# Editing a minibinder against glycerol-3-phosphate cytidylyltransferase

The surface this binder covers is a mostly helical patch on bacterial glycerol-3-phosphate cytidylyltransferase. Isoleucine, valine, tyrosine and tryptophan side chains lie there among lysines and a glutamate, with a glycine near the end of one helix.

Target sequence: MLANETDKHWKIGYVSGSFDLFHIGHLRLLQRAKSRCDFLIAGVLTDELIFKHKGKVPVIPLNERMEIIESIKYVDKVDITTPDIIPKIEAWKKLKFDVMFTGDDHVGELYEEKILNGVGVDLIFFPYTKERSTTGIRKELAK

Starting binder, 63 residues: PPGYTYDEAKALFDEARRELIAEGKEPLPMTAGEARYVIEESLDLIADMSREEAKNFFRTVLQ

Predicted complex (target, then binder):
């Protein structure tokens, strides 16, 4: 079930991402997610999974990305998403979160997300201005 | 017996689709390969559900 409910509050929230070259867009996503739940878990994608999905090795290695995210005041727990193809379902089986937050405007279109709706997990899209992106940072550095 | 075989889950998936159509709804379109993926990924999630609950799980997934 896809929900855009500004007043709803959950017990356990989950947000995953590469969090490579951490920037304000990442921070605002985490802040908004924490405002909607009591306990926020951040899933940090492994280098293998990022390569599989994006065709690029992340600039910042997993252990450093995890340490950075662990220091963010909105994050209560960091979890390593396994290198499996379907990290959202596997993460849910482990963590039993009630809501998943995403900055991806195609939320609810993946079969994995439909399966999560089947077990009662809400999916929340947070539209944010991409003033900074990892792709944009890489592009700037290559100049 | 514990859980559902793939064929049992597929039968529930297909029943869910038929119910949605009979209600005038349009189930999420998917290829045979996509349907197999969804059913396989659901097996351990529905393992402890009754047949009615598992069918309703698939009804939610297909909407």
């Amino acid at each position: 079930m896809l929900a855009n409910e500004t007043d709803k509050h959950w017990k356990i929230g989950y947000v995953s991402g590469s969090f490579d070259l951490f920037h304000i867009g990442h921070l605002r996503l985490l802040q908004r997610a924490k405002s909607r739940c009591d306990f926020l878990i951040a899933g940090v994608l492994t280098d293998e999974l990022i390569f599989k999905h994006k065709g690029k090795v992340p600039v910042i290695p997993l252990n450093e990305r995890m340490e950075i995210i662990e220091s963010i005041k909105y994050v209560d727990k960091v979890d390593i998403t396994t290198p499996d193809i379907i990290p959202k379902i596997e993460a849910w089986k482990k963590l039993k979160f009630d809501v998943m937050f995403t900055g991806d405007d195609h939320v609810g279109e993946l079969y994995e997300e439909k399966i999560l709706n089947g077990v009662g997990v809400d999916l929340i899209f947070f539209p944010y201005t991409k003033e900074r992106s990892t792709t944009g940072i890489r592009k700037e550095l290559a100049k | 017996p514990p859980g559902y075989t793939y064929d049992e889950a597929k039968a529930l998936f297909d029943e869910a689709r038929r119910e949605l159509i009979a209600e005038g709804k349009e189930p999420l379109p998917m290829t045979a390969g996509e349907a197999r993926y969804v059913i396989e990924e659901s097996l351990d999630l529905i393992a402890d559900m009754s047949r009615e609950e598992a069918k309703n799980f698939f009804r939610t997934v297909l909407q």

The binder meets the patch with a loop and its second and third helices. Each mutant is made from the working design, the best so far, and compared with it. All structures and changes in binding are computed predictions, unconfirmed by measurement. Residues numbered up to 63 in this discussion are the binder's, and higher numbers are the target's.

## L45H

The binder's L45, in helix 2, rests against target W92, K93 and V119. With histidine in its place, predicted affinity decreases sharply, and the binder cannot be placed with confidence. A polar ring is probably a poor substitute for leucine among these largely greasy neighbors.

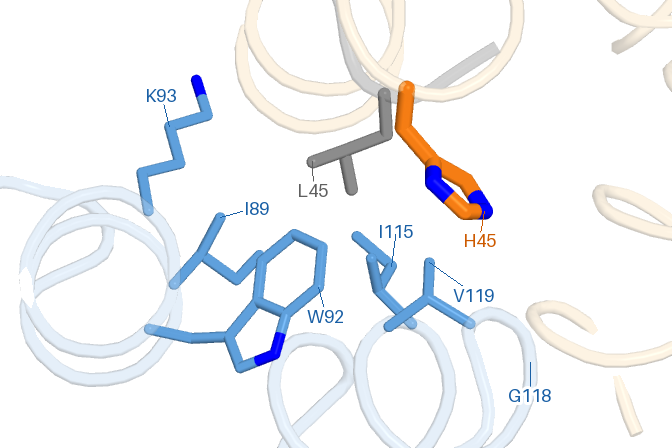
L45H beside target I89, W92, K93, I115, G118 and V119, with the old side chain in gray, the new one in orange and target residues in blue. Only one of the repeated predictions is pictured each time, with dashes for its possible hydrogen bonds; the text follows the consensus of the predictions, so the two can differ.

## F57M

In helix 3, F57 lies over target G118 and V119. Changing it to methionine gives a poorer predicted binder. Methionine reaches the same residues, so the difference may be shape: glycine leaves its backbone exposed, and a flat ring can cover that better than a flexible chain.

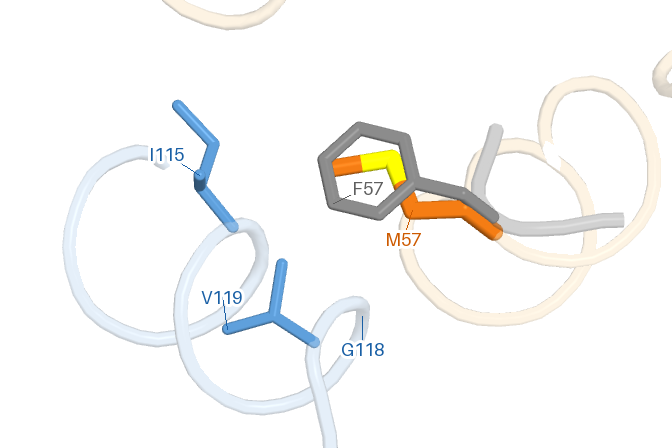
F57M with target I115, G118 and V119.

## S42W

S42, in helix 2, only grazes target I115, and this edit trades it for tryptophan. The calculation strongly disfavors the mutant and finds no reliable binding arrangement. Light contact need not mean spare room, and the large indole ring probably does not fit.

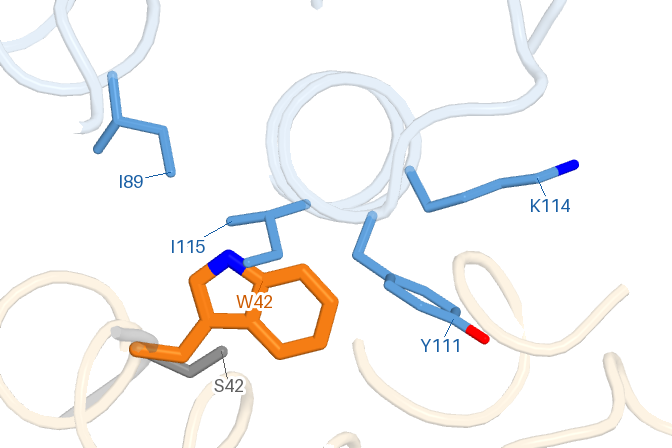
S42W laid onto the earlier design's pose, with target I89, Y111, K114 and I115.

## P29E

Glutamate replaces the loop residue P29, which just brushes target Y111. Predicted affinity is essentially unchanged, so the starting sequence remains the working design. E29 makes a backbone hydrogen bond to Y111, but an exposed bond may gain little over bonding to water.

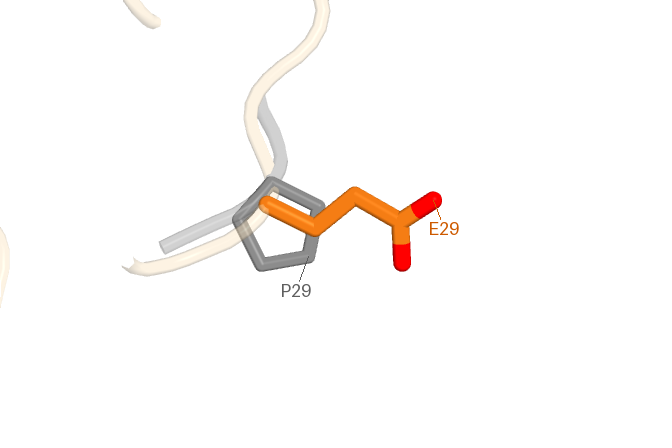
P29E, with no target residue near enough to draw.

## E41Q + T60R

E41, in helix 2, touches target I86, while T60, in helix 3, sits against N117 and G118. With glutamine and arginine at these positions, predicted affinity increases, and both edits enter the working design.

Q41 still touches I86, and R60 lies on G118 and hydrogen-bonds to its backbone. Arginine plausibly suits the free carbonyls at a helix end, while glutamine removes a charge beside a hydrophobic residue. Either edit, or both, could be responsible.

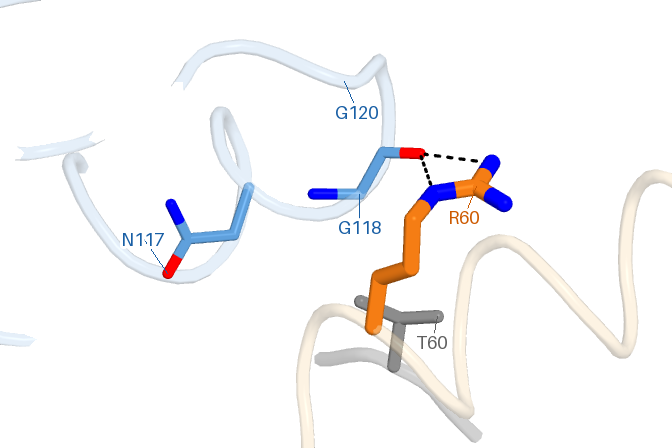
T60R with target N117, G118 and G120.

## E34W

E34, in helix 2, both leans on target Y111 and hydrogen-bonds to it. Tryptophan here is expected neither to help nor to hurt, and is not kept. It stays against Y111 without the hydrogen bond, suggesting that the bond is dispensable or that the ring makes up for it.

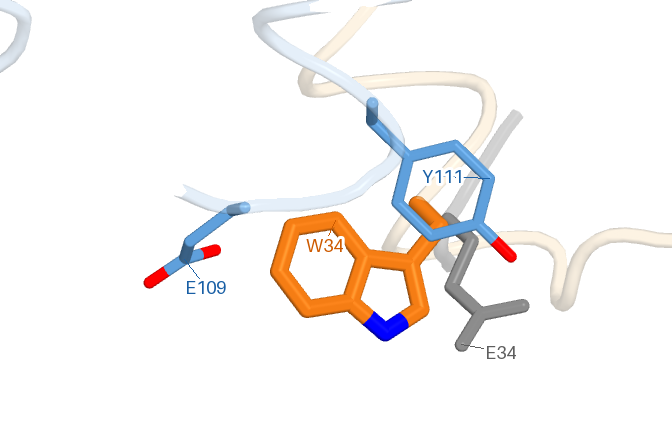
E34W with target E109 and Y111.

## E34Y + S42V

Tyrosine replaces E34, the partner of target Y111, and valine replaces S42 at the edge of I115. The result is a much poorer predicted binder.

Y34 touches Y111 without a hydrogen bond, and V42 presses on I115. Elsewhere, V38 loses Y111 and D44 loses its salt bridge to target K93. Extra bulk at position 42 may shift helix 2, which would agree with S42W, but the tyrosine could also contribute.

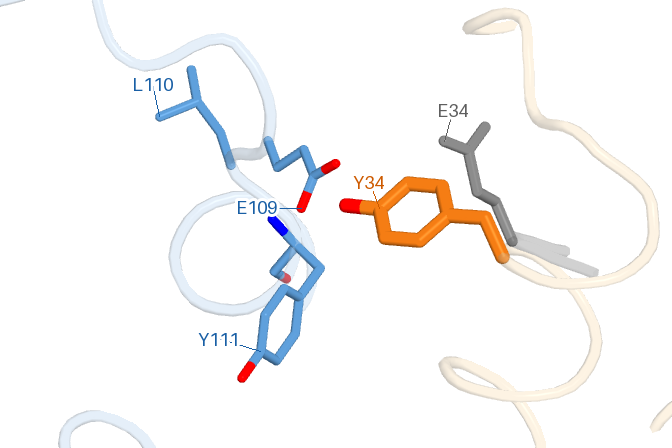
E34Y with target E109, L110 and Y111.

## E34F + L45A

Here E34, bonded to target Y111, becomes phenylalanine, and L45, now resting on W92 and V119, becomes alanine. The pair is expected to hurt badly, and no dependable complex emerges. Alanine probably leaves a gap where leucine sat, though its effect cannot be separated from that of E34F.

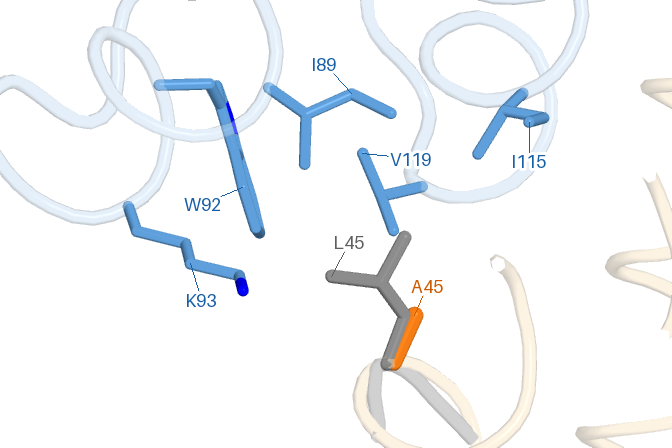
L45A superimposed on the earlier design's pose, with target I89, W92, K93, I115 and V119.

## L28A + L45Q

The loop's L28 contacts target Y111 and K114, and L45 contacts W92 and V119. Changing them to alanine and glutamine decreases predicted affinity steeply and leaves the binder's position uncertain. Both edits remove hydrophobic surface, so the loss could come from either site.

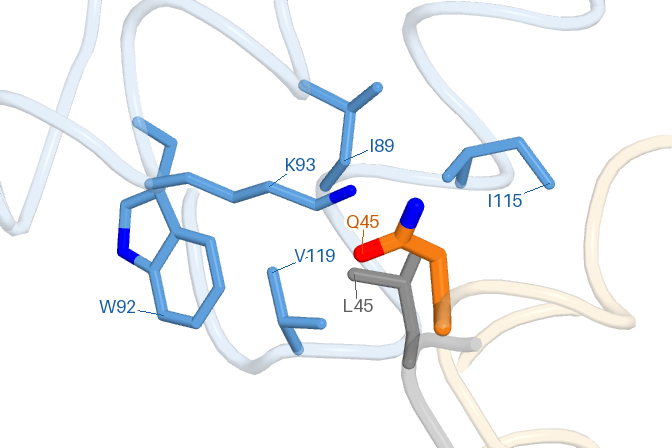
L45Q with target I89, W92, K93, I115 and V119.

## S42W alongside Q41 and R60

Tryptophan again replaces S42, which still only skims target I115, this time in the design carrying Q41 and R60. It is again strongly disfavored by the calculation, with no convincing placement. The intervening edits apparently make no room for it.

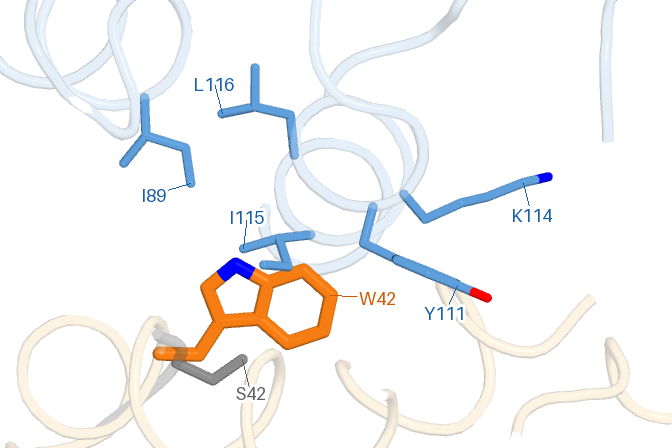
S42W overlaid on the earlier design's pose, with target I89, Y111, K114, I115 and L116.

## E34F + R60Q

E34 hydrogen-bonds to target Y111, and R60 to the backbone of G118. Substituting phenylalanine and glutamine makes a far poorer predicted binder, whose pose is unresolved. Phenylalanine cannot make the first bond and glutamine may be too short for the second, but neither edit is tested alone.

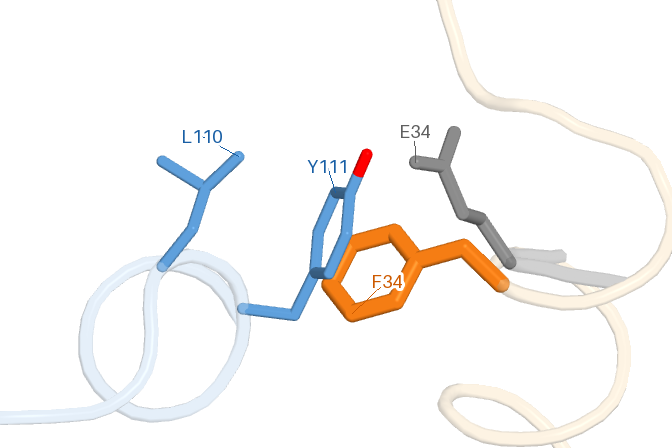
E34F laid onto the earlier design's pose, with target L110 and Y111.

## L45Y

Tyrosine takes the place of L45 against target W92 and V119. Predicted affinity decreases greatly, and the modelled contacts are too uncertain to read. Together with the histidine, alanine and glutamine mutants, this suggests a site that needs both leucine's size and its nonpolar character.

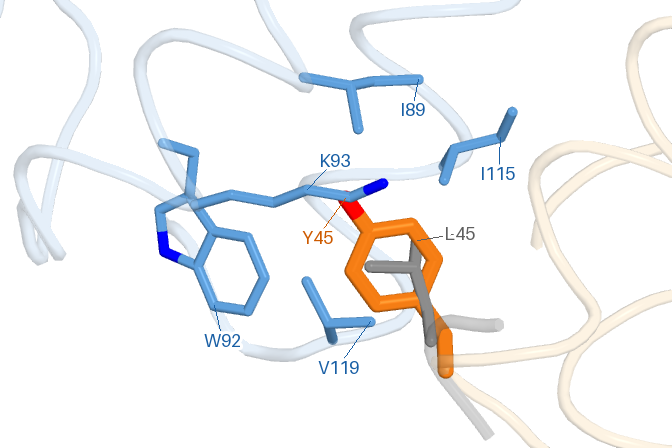
L45Y with target I89, W92, K93, I115 and V119.

## V38A

V38, in helix 2, touches target Y111 and I115. Trimming it to alanine is favored by the calculation, and the edit joins the working design.

A38 keeps only I115, and the surrounding interface adjusts. L28 moves from target Y111 to L110, Y37 reaches E112, and R60 adds a hydrogen bond to the backbone of N117, while E34 loses its bond to Y111. The smaller side chain may let the binder settle into a better overall fit.

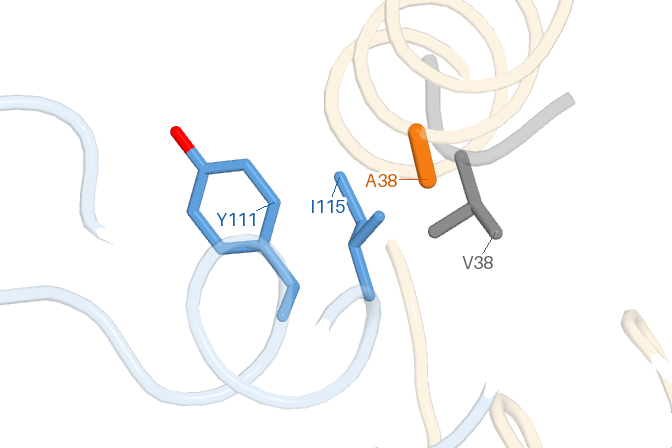
V38A with target Y111 and I115.

## E26K

E26 is a loop residue with no lasting target contact. Reversing its charge with lysine leaves predicted affinity about level, and the edit is not adopted. K26 makes no steady contact either, which probably explains the indifference.

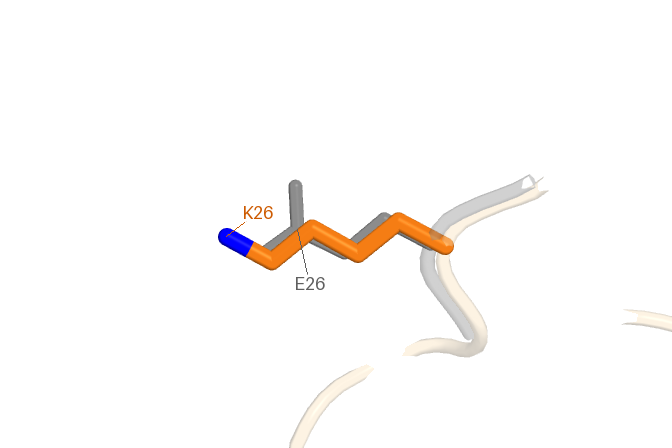
E26K, with no target residue close enough to show.

## L28F

Phenylalanine replaces L28, which now lies against target L110 and K114. The mutant is about as good a predicted binder, so leucine stays. F28 keeps those neighbors and adds Y111, so the loop seems to have room for a larger hydrophobic group without profiting from it.

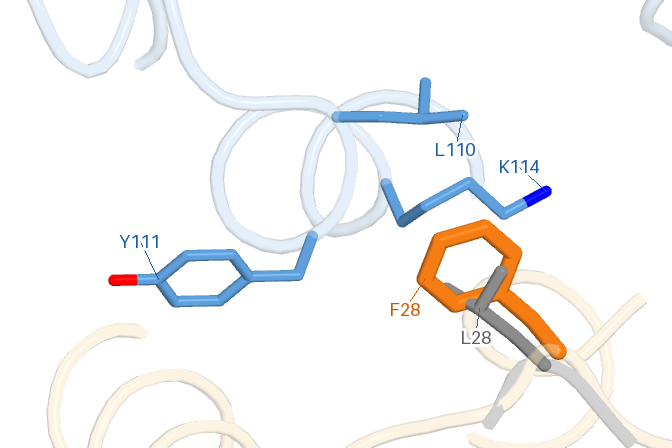
L28F with target L110, Y111 and K114.

## Y37R

Y37, in helix 2, rests on target Y111 and E112. Arginine at this position is expected to hurt a great deal.

R37 touches Y111 but forms no salt bridge with E112. L28 and A38 pick up Y111 and Q41 picks up I89, yet L28 leaves K114 and R60 loses its backbone bonds to N117 and G118. The binder appears to shift at the expense of helix 3's hold.

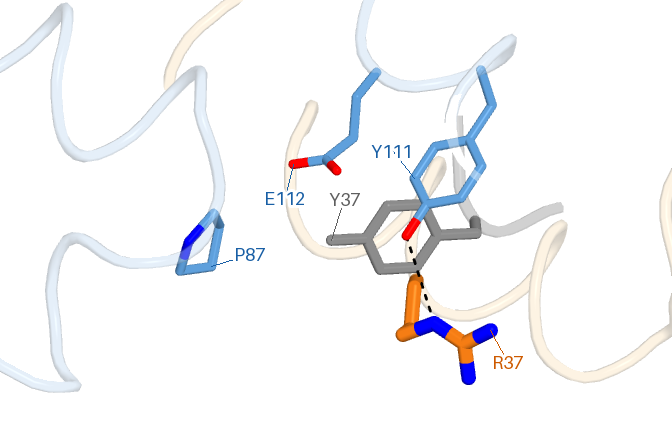
Y37R with target P87, Y111 and E112.

## A38R

Arginine replaces A38, which sits against target I115. Predicted affinity decreases drastically, and no trustworthy pose is found. Where alanine is preferred even to valine, a long charged chain probably has nowhere to go.

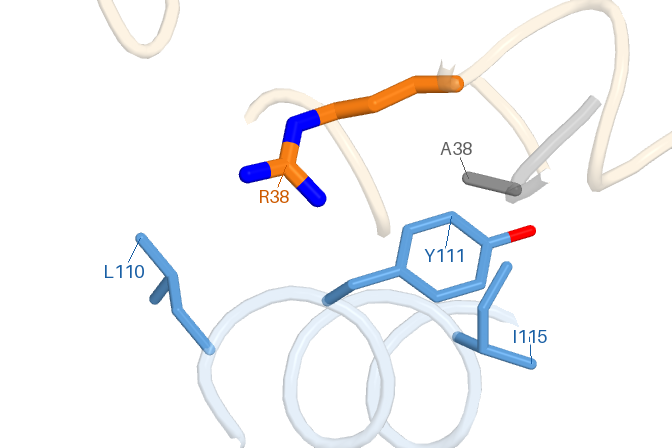
A38R with target L110, Y111 and I115.

## Y37I + E40N

In helix 2, isoleucine replaces Y37 on target Y111 and E112, and asparagine replaces E40, which has no regular target partner. The calculation shows no real preference, and neither edit is carried forward. I37 keeps the same neighbors, N40 stays uninvolved, and Q41 now touches and hydrogen-bonds to E112. Position 37 may need hydrophobic bulk more than an aromatic ring, although the new bond could mask a loss.

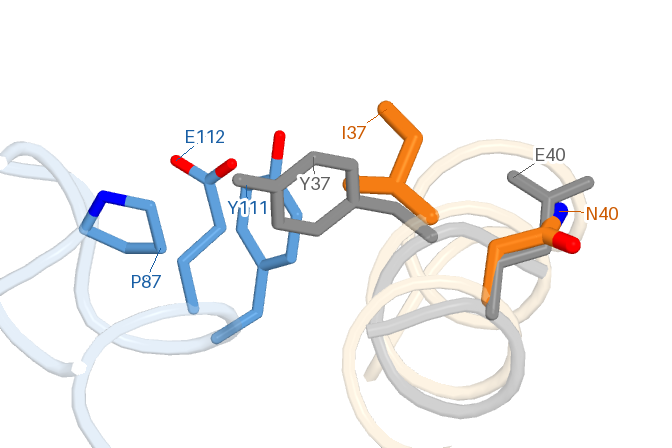
Y37I + E40N with target P87, Y111 and E112.

## M30H + E34F

M30 in the loop and E34 in helix 2 both lie against target Y111. Changing them to histidine and phenylalanine is heavily disfavored by the calculation.

F34 stays on Y111, but H30 has no stable contact. L28 loses target L110, and Y37 trades E112 for I115. Losing methionine's cover of Y111 may be costly, but every mutant containing E34F fares badly, so the cause remains open.

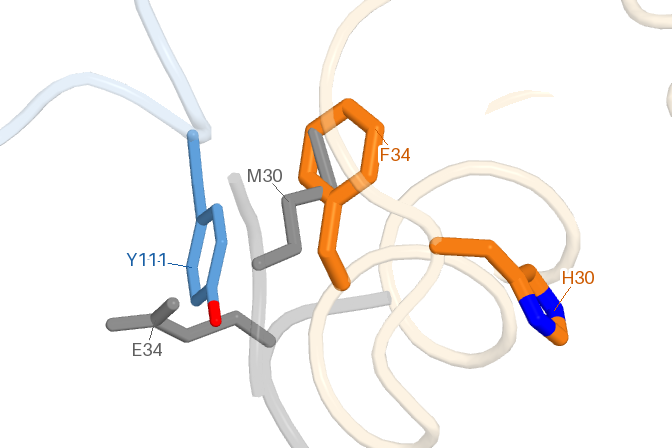
M30H + E34F with target Y111.

## The final design: V38A + E41Q + T60R

The best design carries V38A + E41Q + T60R. It is a far better predicted binder than the starting sequence, and its interface is modelled with confidence.

Final sequence: PPGYTYDEAKALFDEARRELIAEGKEPLPMTAGEARYAIEQSLDLIADMSREEAKNFFRRVLQ

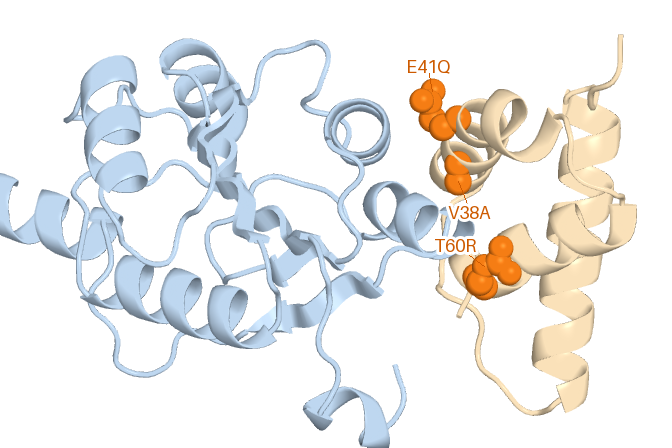
The whole final complex, with the target in pale blue, the binder in pale orange and side chains that differ from the start as orange spheres.

## What this target wants from a binder

The predictions favor a closely fitted hydrophobic center. On the binder, that means leucine at 45, which ends up against target I89 and V119, and small residues facing I115: alanine at 38 and serine at 42. Phenylalanine at 57 is preferred to methionine over G118 and V119.

Around target Y111, the favored design keeps M30, E34 and Y37, with isoleucine tolerated at 37 alongside E40N. Leucine or phenylalanine at 28 covers L110 and K114, and V61 also touches K114. Polar contacts complete the interface: D44 pairs with target K93, and R60, favored together with neutral Q41, bonds to the backbone of N117 and G118.

The calculations argue against bulk at 38 or 42, polar or differently sized residues at 45, and arginine at 37. Phenylalanine and tyrosine at 34 deserve caution, though they appear only in paired edits and tryptophan alone is neutral. Added contacts do not by themselves raise predicted affinity here, and next to target I115 the predictions favor taking some side chain away.